Designing a minibinder for a bacterial DUF6998 domain-containing protein

How does a binder grip a surface where small nonpolar patches lie among amides, arginines and exposed backbone? Burying hydrocarbon is generally favorable, but polar groups stripped of water need new partners. This site, formed by strands and loops of a bacterial DUF6998 domain-containing protein, poses that problem for an 84-residue minibinder that meets it with two helices.

Target sequence: MKLETYTTLELVRAYGEIQKELKSREVIRSKNVVGDLGEYIAINYYNKTPNLPNLQAAPTGTQNIDAISRNGDRYSIKSTTGNVTGVFYGLPNYNSDEKPIQKFEYVIIVKFGNNIDLEKIYELNWDQFLSMKKWHKRMQAWNLPVNNKLPLNSTIIFDSDKDTNFNF

Starting binder sequence: MTAQEIDDKFWEAQQKELKKFYKAFKKLKKGESFEMKLPKHEKPVKFGKKGPKKGKDILVEGMAEMLRLLRKELDKELKKLKKQ

The two are predicted to dock like this:
Amino acid sequence: MKLETYTTLELVRAYGEIQKELKSREVIRSKNVVGDLGEYIAINYYNKTPNLPNLQAAPTGTQNIDAISRNGDRYSIKSTTGNVTGVFYGLPNYNSDEKPIQKFEYVIIVKFGNNIDLEKIYELNWDQFLSMKKWHKRMQAWNLPVNNKLPLNSTIIFDSDKDTNFNF
Amino acid sequence: MTAQEIDDKFWEAQQKELKKFYKAFKKLKKGESFEMKLPKHEKPVKFGKKGPKKGKDILVEGMAEMLRLLRKELDKELKKLKKQ
């Protein structure tokens, strides 16, 4: 199979099918690659979309920050196939009186379906993040719900039902 | 040259300056600093690894500040084009 002849979108679709089959065989159980794919998709979508700022990936291993816009804004990018994001570290615990020091100006949430098909991209500013965050007891950190309240407290950047021609 | 073409070239220049910043910052030891001459700036801008934050947090903040400085210069150039 000559992978270089496929578009990125074709490769993502094929990768989703491979993961589904490997999961059904109990060979794999993790969705770790989803995060890397979500960062790539978000950065590419912003860079190809008029009226969205260009994004540059942040150095690997930076806490909470995955990209920086050409305007100097810091972005955290979270990806999920489920109904919650991974956690954000470095914020005061739920029982602290300490005010959070702002760590980023925006959060991007990349929502995938079960076959790692892109469904939606949401953007929250810092205040929307603060209003939406939930305490994750096991991880002892904050995350974001990905549910029916999210569209009411964010901007929908991409919707697969409306934006059928995005090719990354 | 159109405004869009100027904007695209400026984005490429911003990315080039970020690569220079990153390479210089990686070589720094804690407490050190370096200077970088940015486009349209007469004096070098100083960046360093100082304070209680981790090195990567300082790196990200420096990258963001550099982009803001460079974006201000682009906005000035685009304003001049609108007045012509």
């Amino acid at each position: 199979m000559k992978l270089e002849t496929y578009t990125t979108l074709e490769l993502v679709r094929a990768y989703g099918e491979i993961q589904k089959e490997l999961k059904s065989r109990e060979v794999i159980r993790s969705k770790n690659v989803v995060g890397d794919l979500g960062e790539y998709i978000a950065i590419n979508y912003y860079n190809k979309t008029p009226n969205l700022p260009n994004l540059q990936a942040a150095p690997t291993g930076t806490q909470n920050i995955d990209a920086i816009s050409r305007n100097g804004d810091r972005y955290s990018i979270k990806s999920t196939t489920g109904n919650v994001t991974g956690v954000f570290y470095g914020l005061p615990n739920y029982n602290s009186d300490e005010k959070p020091i702002q760590k980023f100006e925006y959060v991007i949430i990349v929502k995938f379906g079960n076959n790692i098909d892109l469904e939606k991209i949401y953007e929250l500013n810092w205040d929307q993040f603060l209003s939406m965050k939930k305490w994750h007891k096991r991880m002892q950190a904050w995350n974001l719900p990905v549910n029916n309240k999210l569209p009411l407290n964010s901007t929908i950047i991409f919707d697969s039902d409306k934006d059928t021609n995005f090719n990354f | 040259m159109t405004a869009q073409e100027i904007d695209d070239k400026f984005w490429e220049a911003q990315q080039k300056e970020l690569k220079k910043f990153y390479k210089a910052f990686k070589k720094l030891k804690k407490g050190e600093s370096f200077e970088m001459k940015l486009p349209k700036h007469e004096k070098p801008v100083k960046f360093g690894k100082k304070g209680p934050k981790k090195g990567k947090d300082i790196l990200v903040e420096g990258m963001a500040e550099m982009l803001r400085l460079l974006r201000k210069e682009l906005d000035k150039e685009l304003k001049k084009l609108k007045k012509q």

Every structure and binding outcome here is computed rather than measured. Each candidate makes swaps in the working design, the best binder so far, and is compared with it.

1. Is swapping tryptophan 11 to aspartate worth pursuing for binding? No, it is predicted to bind worse. On helix 1, the tryptophan rests against target Asn54, Leu55 and Arg70, whereas the aspartate candidate has no reliable placement. A small carboxylate probably cannot replace the broad ring, even near an arginine.

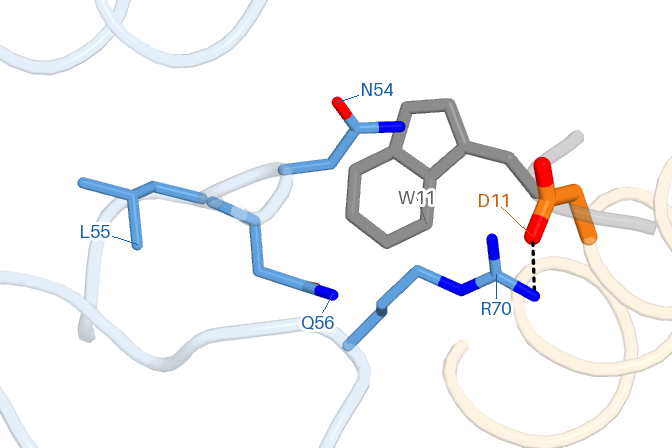
Tryptophan 11 to aspartate, with the old side chain gray, the new one orange, and target Asn54, Leu55, Gln56 and Arg70 blue. Throughout, dashed lines are the polar contacts of just the one model drawn; the discussion ignores those that don't recur across predictions.

2. Would tryptophan 11 to leucine, with valine 60 to methionine, mature affinity? No, predicted affinity erodes. Valine 60, on helix 2, sits against target Pro59, Thr62, Ile65 and Ile68. With both swaps, the binding arrangement becomes uncertain. Staying hydrophobic appears insufficient, though either the lost ring or the longer methionine could be responsible.

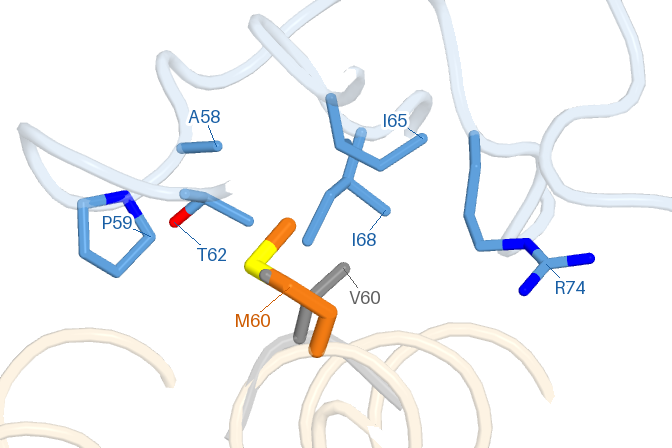
Valine 60 to methionine, overlaid near target Pro59, Thr62, Ile65 and Ile68.

3. Would leucine 18 to asparagine make this binder worse or better? Far worse, by prediction. The helix 1 leucine leans on target Gln56, and the candidate finds no dependable fit. Asparagine can hydrogen-bond, but may lack the nonpolar surface or geometry to sit against that glutamine.

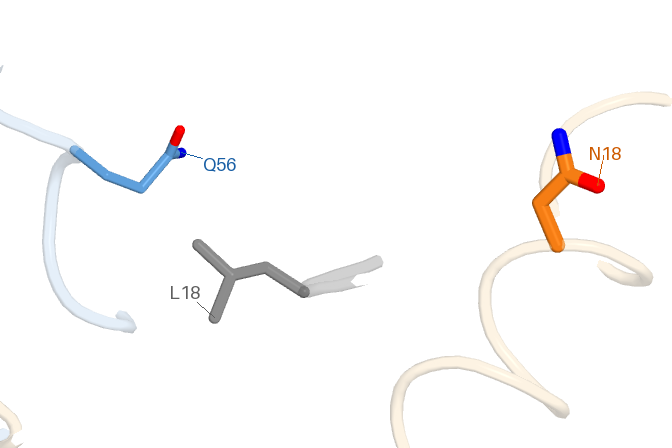
Leucine 18 to asparagine, overlaid beside target Gln56.

4. What do aspartate 57 to leucine and arginine 71 to aspartate mean for target engagement? Predicted engagement is about the same, so the starting binder remains the working design. On helix 2, aspartate 57 only grazes target Thr62 and Gln63, and leucine makes no lasting contact. Arginine 71 lies near the similarly charged target Arg70, while its replacement touches target Asn71. Removing that apparent repulsion brings no net gain in this pairing.

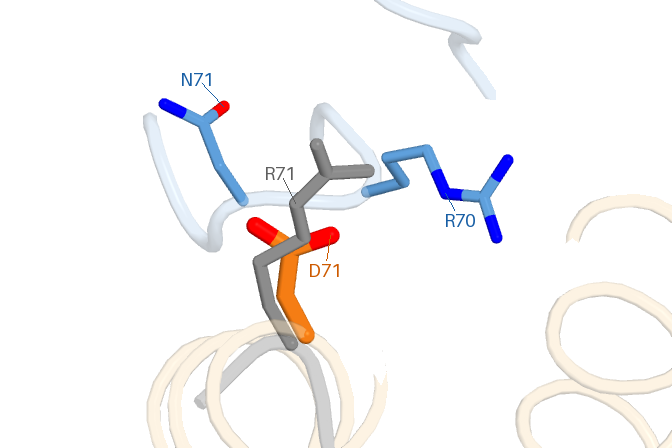
Arginine 71 to aspartate beside target Arg70 and Asn71.

5. Is glutamine 14 to glycine, with glutamine 15 to lysine, worth pursuing? No, modelled binding is worse. On helix 1, glutamine 14 hydrogen-bonds to the backbone and side chain of target Arg70, while glutamine 15 brushes target Gln56. The candidate cannot be placed with confidence. Glycine gives up those bonds and may loosen the helix, but the lysine could also contribute.

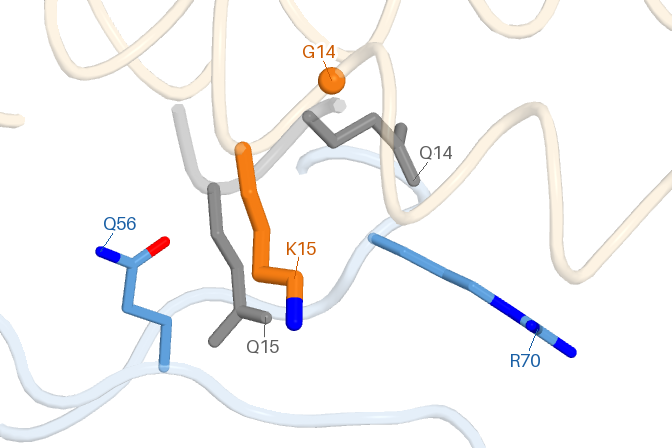
Glutamine 14 to glycine and glutamine 15 to lysine near target Gln56 and Arg70.

6. Would leucine 18 to threonine, with aspartate 57 to asparagine, count as affinity maturation? Yes, predicted affinity rises greatly, and this becomes the working design. Threonine keeps the packing against target Gln56 and adds a hydrogen bond to it, plausibly because it offers both a methyl and a hydroxyl. Asparagine 57 only skims target Gln63. Elsewhere, binder Trp11 gains contact with target Gln56, and binder Glu61 forms a salt bridge with target Arg74. Neither swap can be credited alone.

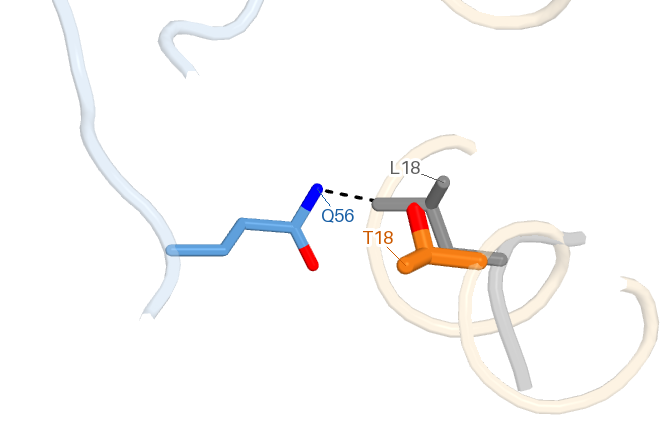
Leucine 18 to threonine beside target Gln56.

7. Would threonine 18 to glycine make binding worse or better? Far worse, in the prediction. The hydrogen bond and packing with target Gln56 dwindle to a glancing touch, and a new contact between binder Asn57 and target Thr62 does not compensate. This suggests the threonine side chain matters, although glycine may also destabilize the helix.

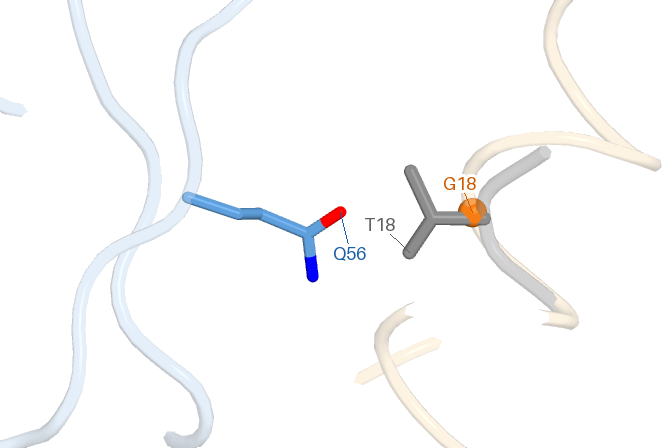
Threonine 18 to glycine beside target Gln56.

8. What follows for engagement from tryptophan 11 to histidine and arginine 71 to phenylalanine? Much weaker engagement is expected. The tryptophan now spans target Asn54, Leu55, Gln56 and Arg70, and the candidate has no trustworthy bound arrangement. Histidine's ring may be too small for that stretch, though phenylalanine near the target's polar loop could also cost something.

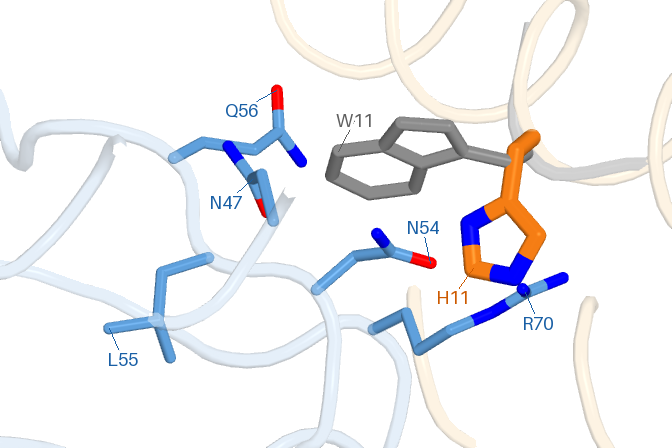
Tryptophan 11 to histidine, overlaid near target Asn54, Leu55, Gln56 and Arg70.

9. Is leucine 67 to glutamine, with arginine 71 to aspartate, worth taking further? No, computed binding is far worse. Leucine 67, on helix 2, makes a nonpolar contact with target Ile68, and the candidate's placement is unclear. Because aspartate 71 was tolerated in candidate 4, suspicion falls on putting an amide against hydrocarbon, though that swap is not isolated.

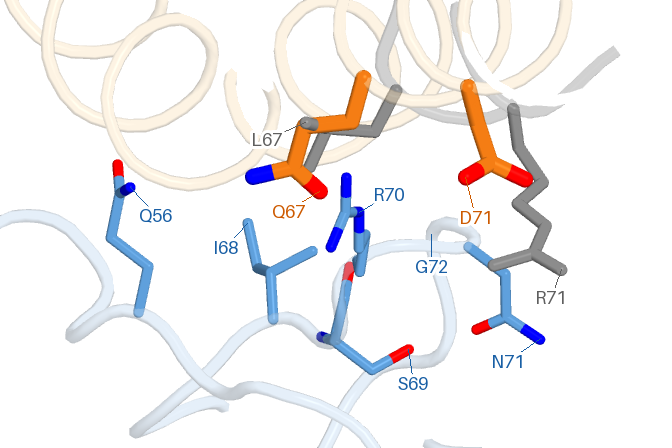
Leucine 67 to glutamine and arginine 71 to aspartate near target Ile68, Arg70, Asn71 and Gly72.

10. Would tryptophan 11 to glutamate be an affinity-maturing swap? No, predicted affinity drops sharply. No convincing complex emerges. Glutamate reaches farther than aspartate, but presumably neither supplies the flat surface that tryptophan lays across target Asn54, Leu55, Gln56 and Arg70.

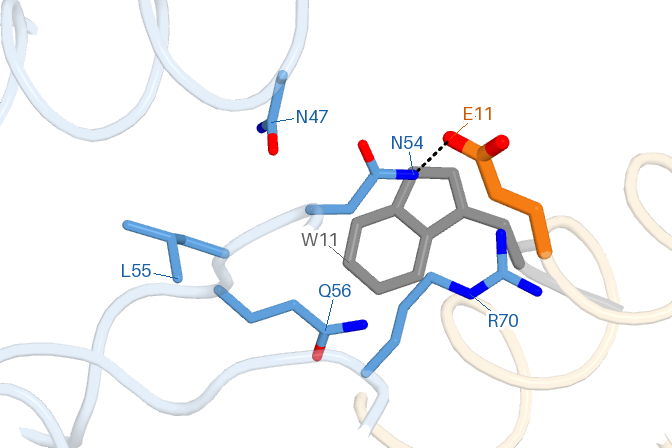
Tryptophan 11 to glutamate near target Asn54, Leu55, Gln56 and Arg70.

11. Hypothetically, would valine 60 to leucine make a worse binder or a better one? The prediction is far worse. In the working design, valine nestles against target Thr62, Ile68 and Arg74, while the leucine candidate has no settled fit. Together with the methionine in candidate 2, this suggests limited room for a longer side chain.

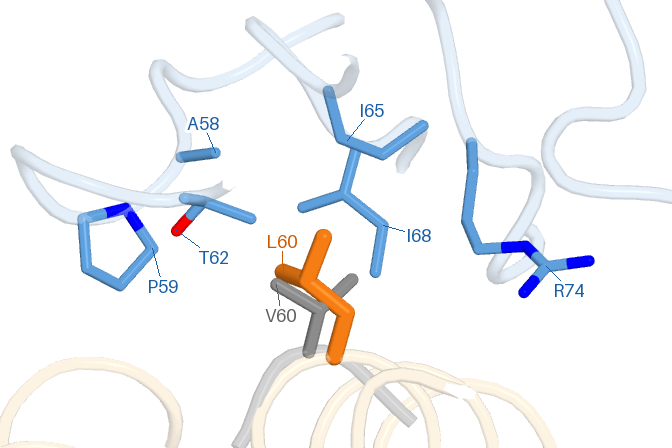
Valine 60 to leucine among target Pro59, Thr62, Ile65, Ile68 and Arg74.

12. How would aspartate 7 to glutamine, with tryptophan 11 to aspartate, affect engagement? It is predicted to weaken greatly. Aspartate 7, on helix 1, holds target Arg70 through a salt bridge and a backbone hydrogen bond. The candidate, whose position is uncertain, lacks both that charge and the ring. Aspartate 11 already fared poorly alone, so the glutamine's share is unknown.

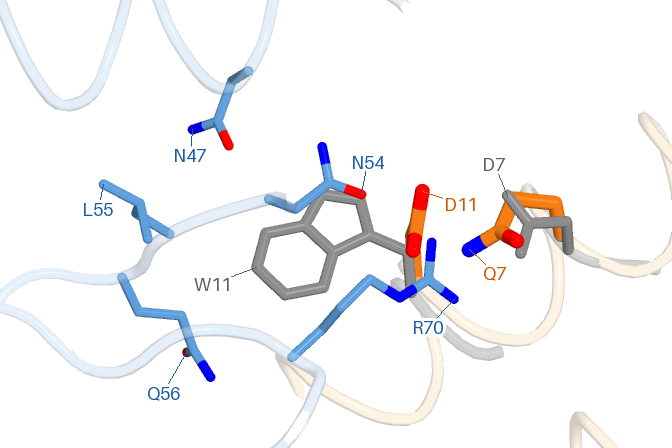
Aspartate 7 to glutamine and tryptophan 11 to aspartate, overlaid near target Asn54, Leu55, Gln56 and Arg70.

13. Is aspartate 7 to histidine, with arginine 71 to glutamine, worth pursuing? No, it is expected to bind far worse. Both original residues lie near target Arg70, and the candidate cannot be reliably positioned. Losing the aspartate's attraction may outweigh any relief from removing the binder's positive charge.

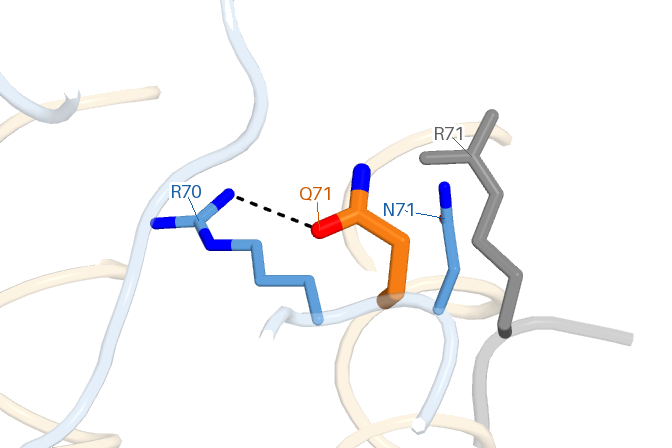
Arginine 71 to glutamine beside target Arg70 and Asn71.

14. Would aspartate 7 to asparagine, with glutamine 15 to arginine, mature affinity? No, modelled affinity erodes severely. Asparagine keeps aspartate's shape but cannot form its salt bridge with target Arg70, and arginine replaces a glutamine now resting on target Gln56. Either could explain the outcome, and the candidate's own contacts are too uncertain to decide.

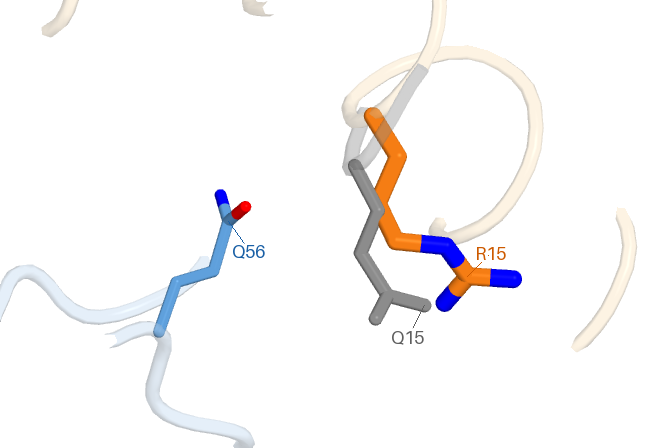
Glutamine 15 to arginine, overlaid beside target Gln56.

15. Would alanine 13 to leucine, with glutamate 61 to asparagine, make binding worse or better? Better, by prediction, and both swaps enter the working design. Position 13, on helix 1, makes no sustained target contact either way. On helix 2, position 61 trades packing and a salt bridge with target Arg74 for a hydrogen bond. Binder Arg68 gains packing against target Gly72, and binder Arg71 a hydrogen bond to target Asn71. Helix 2 may sit better, but the contacts do not reveal which swap helps.

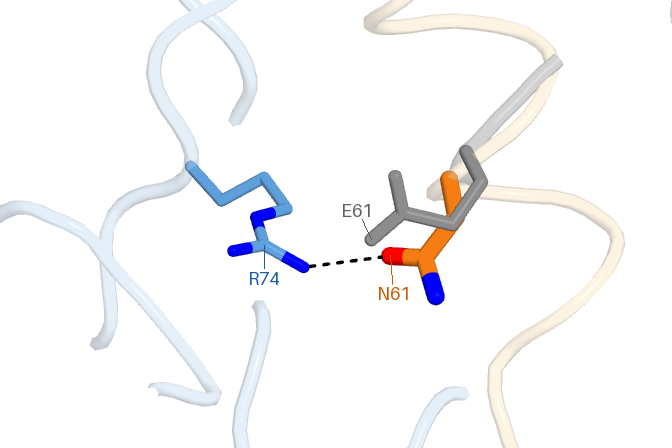
Glutamate 61 to asparagine beside target Arg74.

16. What would tyrosine 22 to leucine and leucine 67 to serine do to engagement? Computed engagement is much weaker. The helix 1 tyrosine lies against target Pro59, which leucine scarcely reaches. Serine 67 touches target Arg70 instead of Ile68. Hydrogen bonds also vanish from binder Gln14 to target Arg70 and from binder Asn57 to the target Gln63 backbone. Shrinking side chains on both helices probably loosens the wider interface.

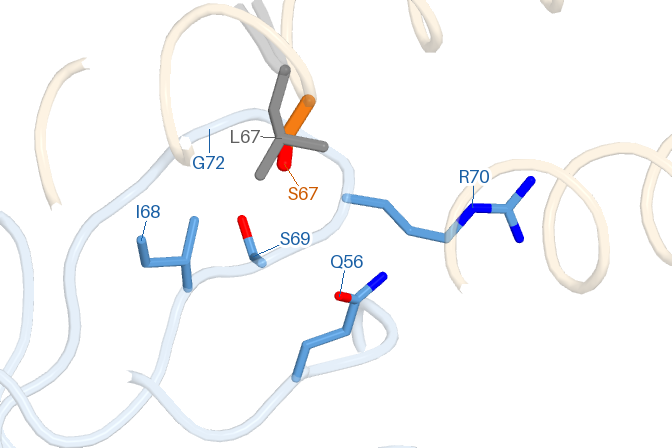
Leucine 67 to serine near target Ile68, Ser69, Arg70 and Gly72.

17. Is lysine 56 to leucine worth pursuing for binding? Yes, it is predicted to bind better and is carried forward. In the working design, this helix 2 lysine has no consistent target contact, whereas leucine settles against target Pro59, Gly61 and Thr62, plausibly burying nonpolar surface on that loop. Binder Asp8 gains a salt bridge with target Arg70, and binder Gln15 a backbone hydrogen bond with target Gln56. Binder Trp11 trades target Leu55 for Ser69, while binder Gln14 loses its bonds to target Arg70.

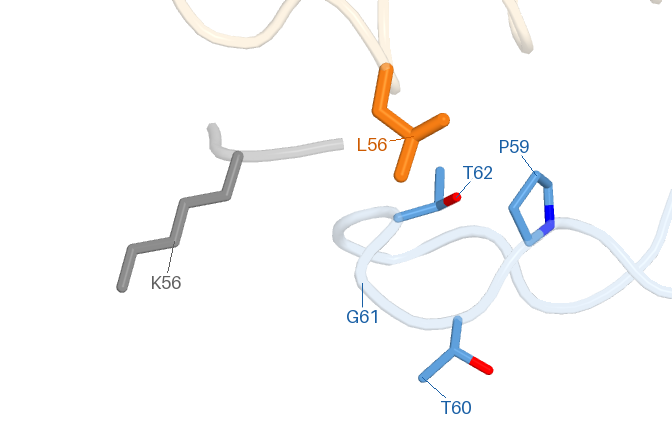
Lysine 56 to leucine, overlaid near target Pro59, Thr60, Gly61 and Thr62.

Candidate 17 is the best overall, with a confidently modelled interface and far better predicted binding than the start. It carries alanine 13 to leucine, leucine 18 to threonine, lysine 56 to leucine, aspartate 57 to asparagine and glutamate 61 to asparagine.

Final binder sequence: MTAQEIDDKFWELQQKETKKFYKAFKKLKKGESFEMKLPKHEKPVKFGKKGPKKGLNILVNGMAEMLRLLRKELDKELKKLKKQ

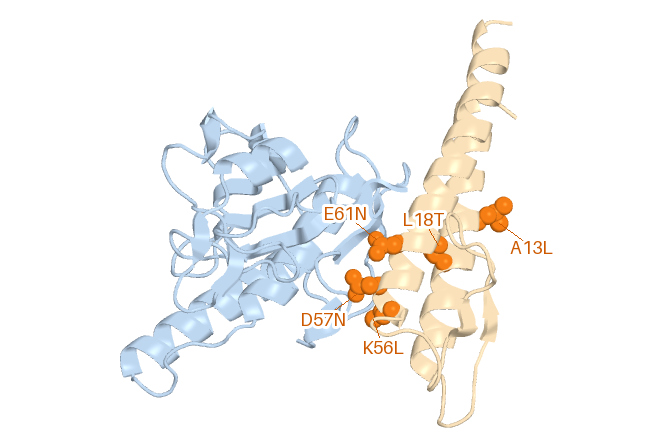
The final complex, with the target pale blue, the binder pale orange and side chains that differ from the start as orange spheres.

What does this target want from a binder? On helix 1, the predictions favor a broad tryptophan ring at 11, across target Asn54, Gln56 and Arg70, and threonine at 18 to hydrogen-bond with target Gln56. On helix 2, they favor leucine at 56 against the target's Pro59 loop and compact valine at 60 against target Ile68. Paired swaps give more tentative support to a negative charge at 7 for target Arg70, an aromatic ring at 22, a nonpolar side chain at 67, and neutral amides at 57 and 61 facing target Gln63 and Arg74. The predictions argue against acids or smaller residues at 11, glycine or asparagine at 18, longer side chains at 60 and, less certainly, polar residues at 67 or losing the charge at 7.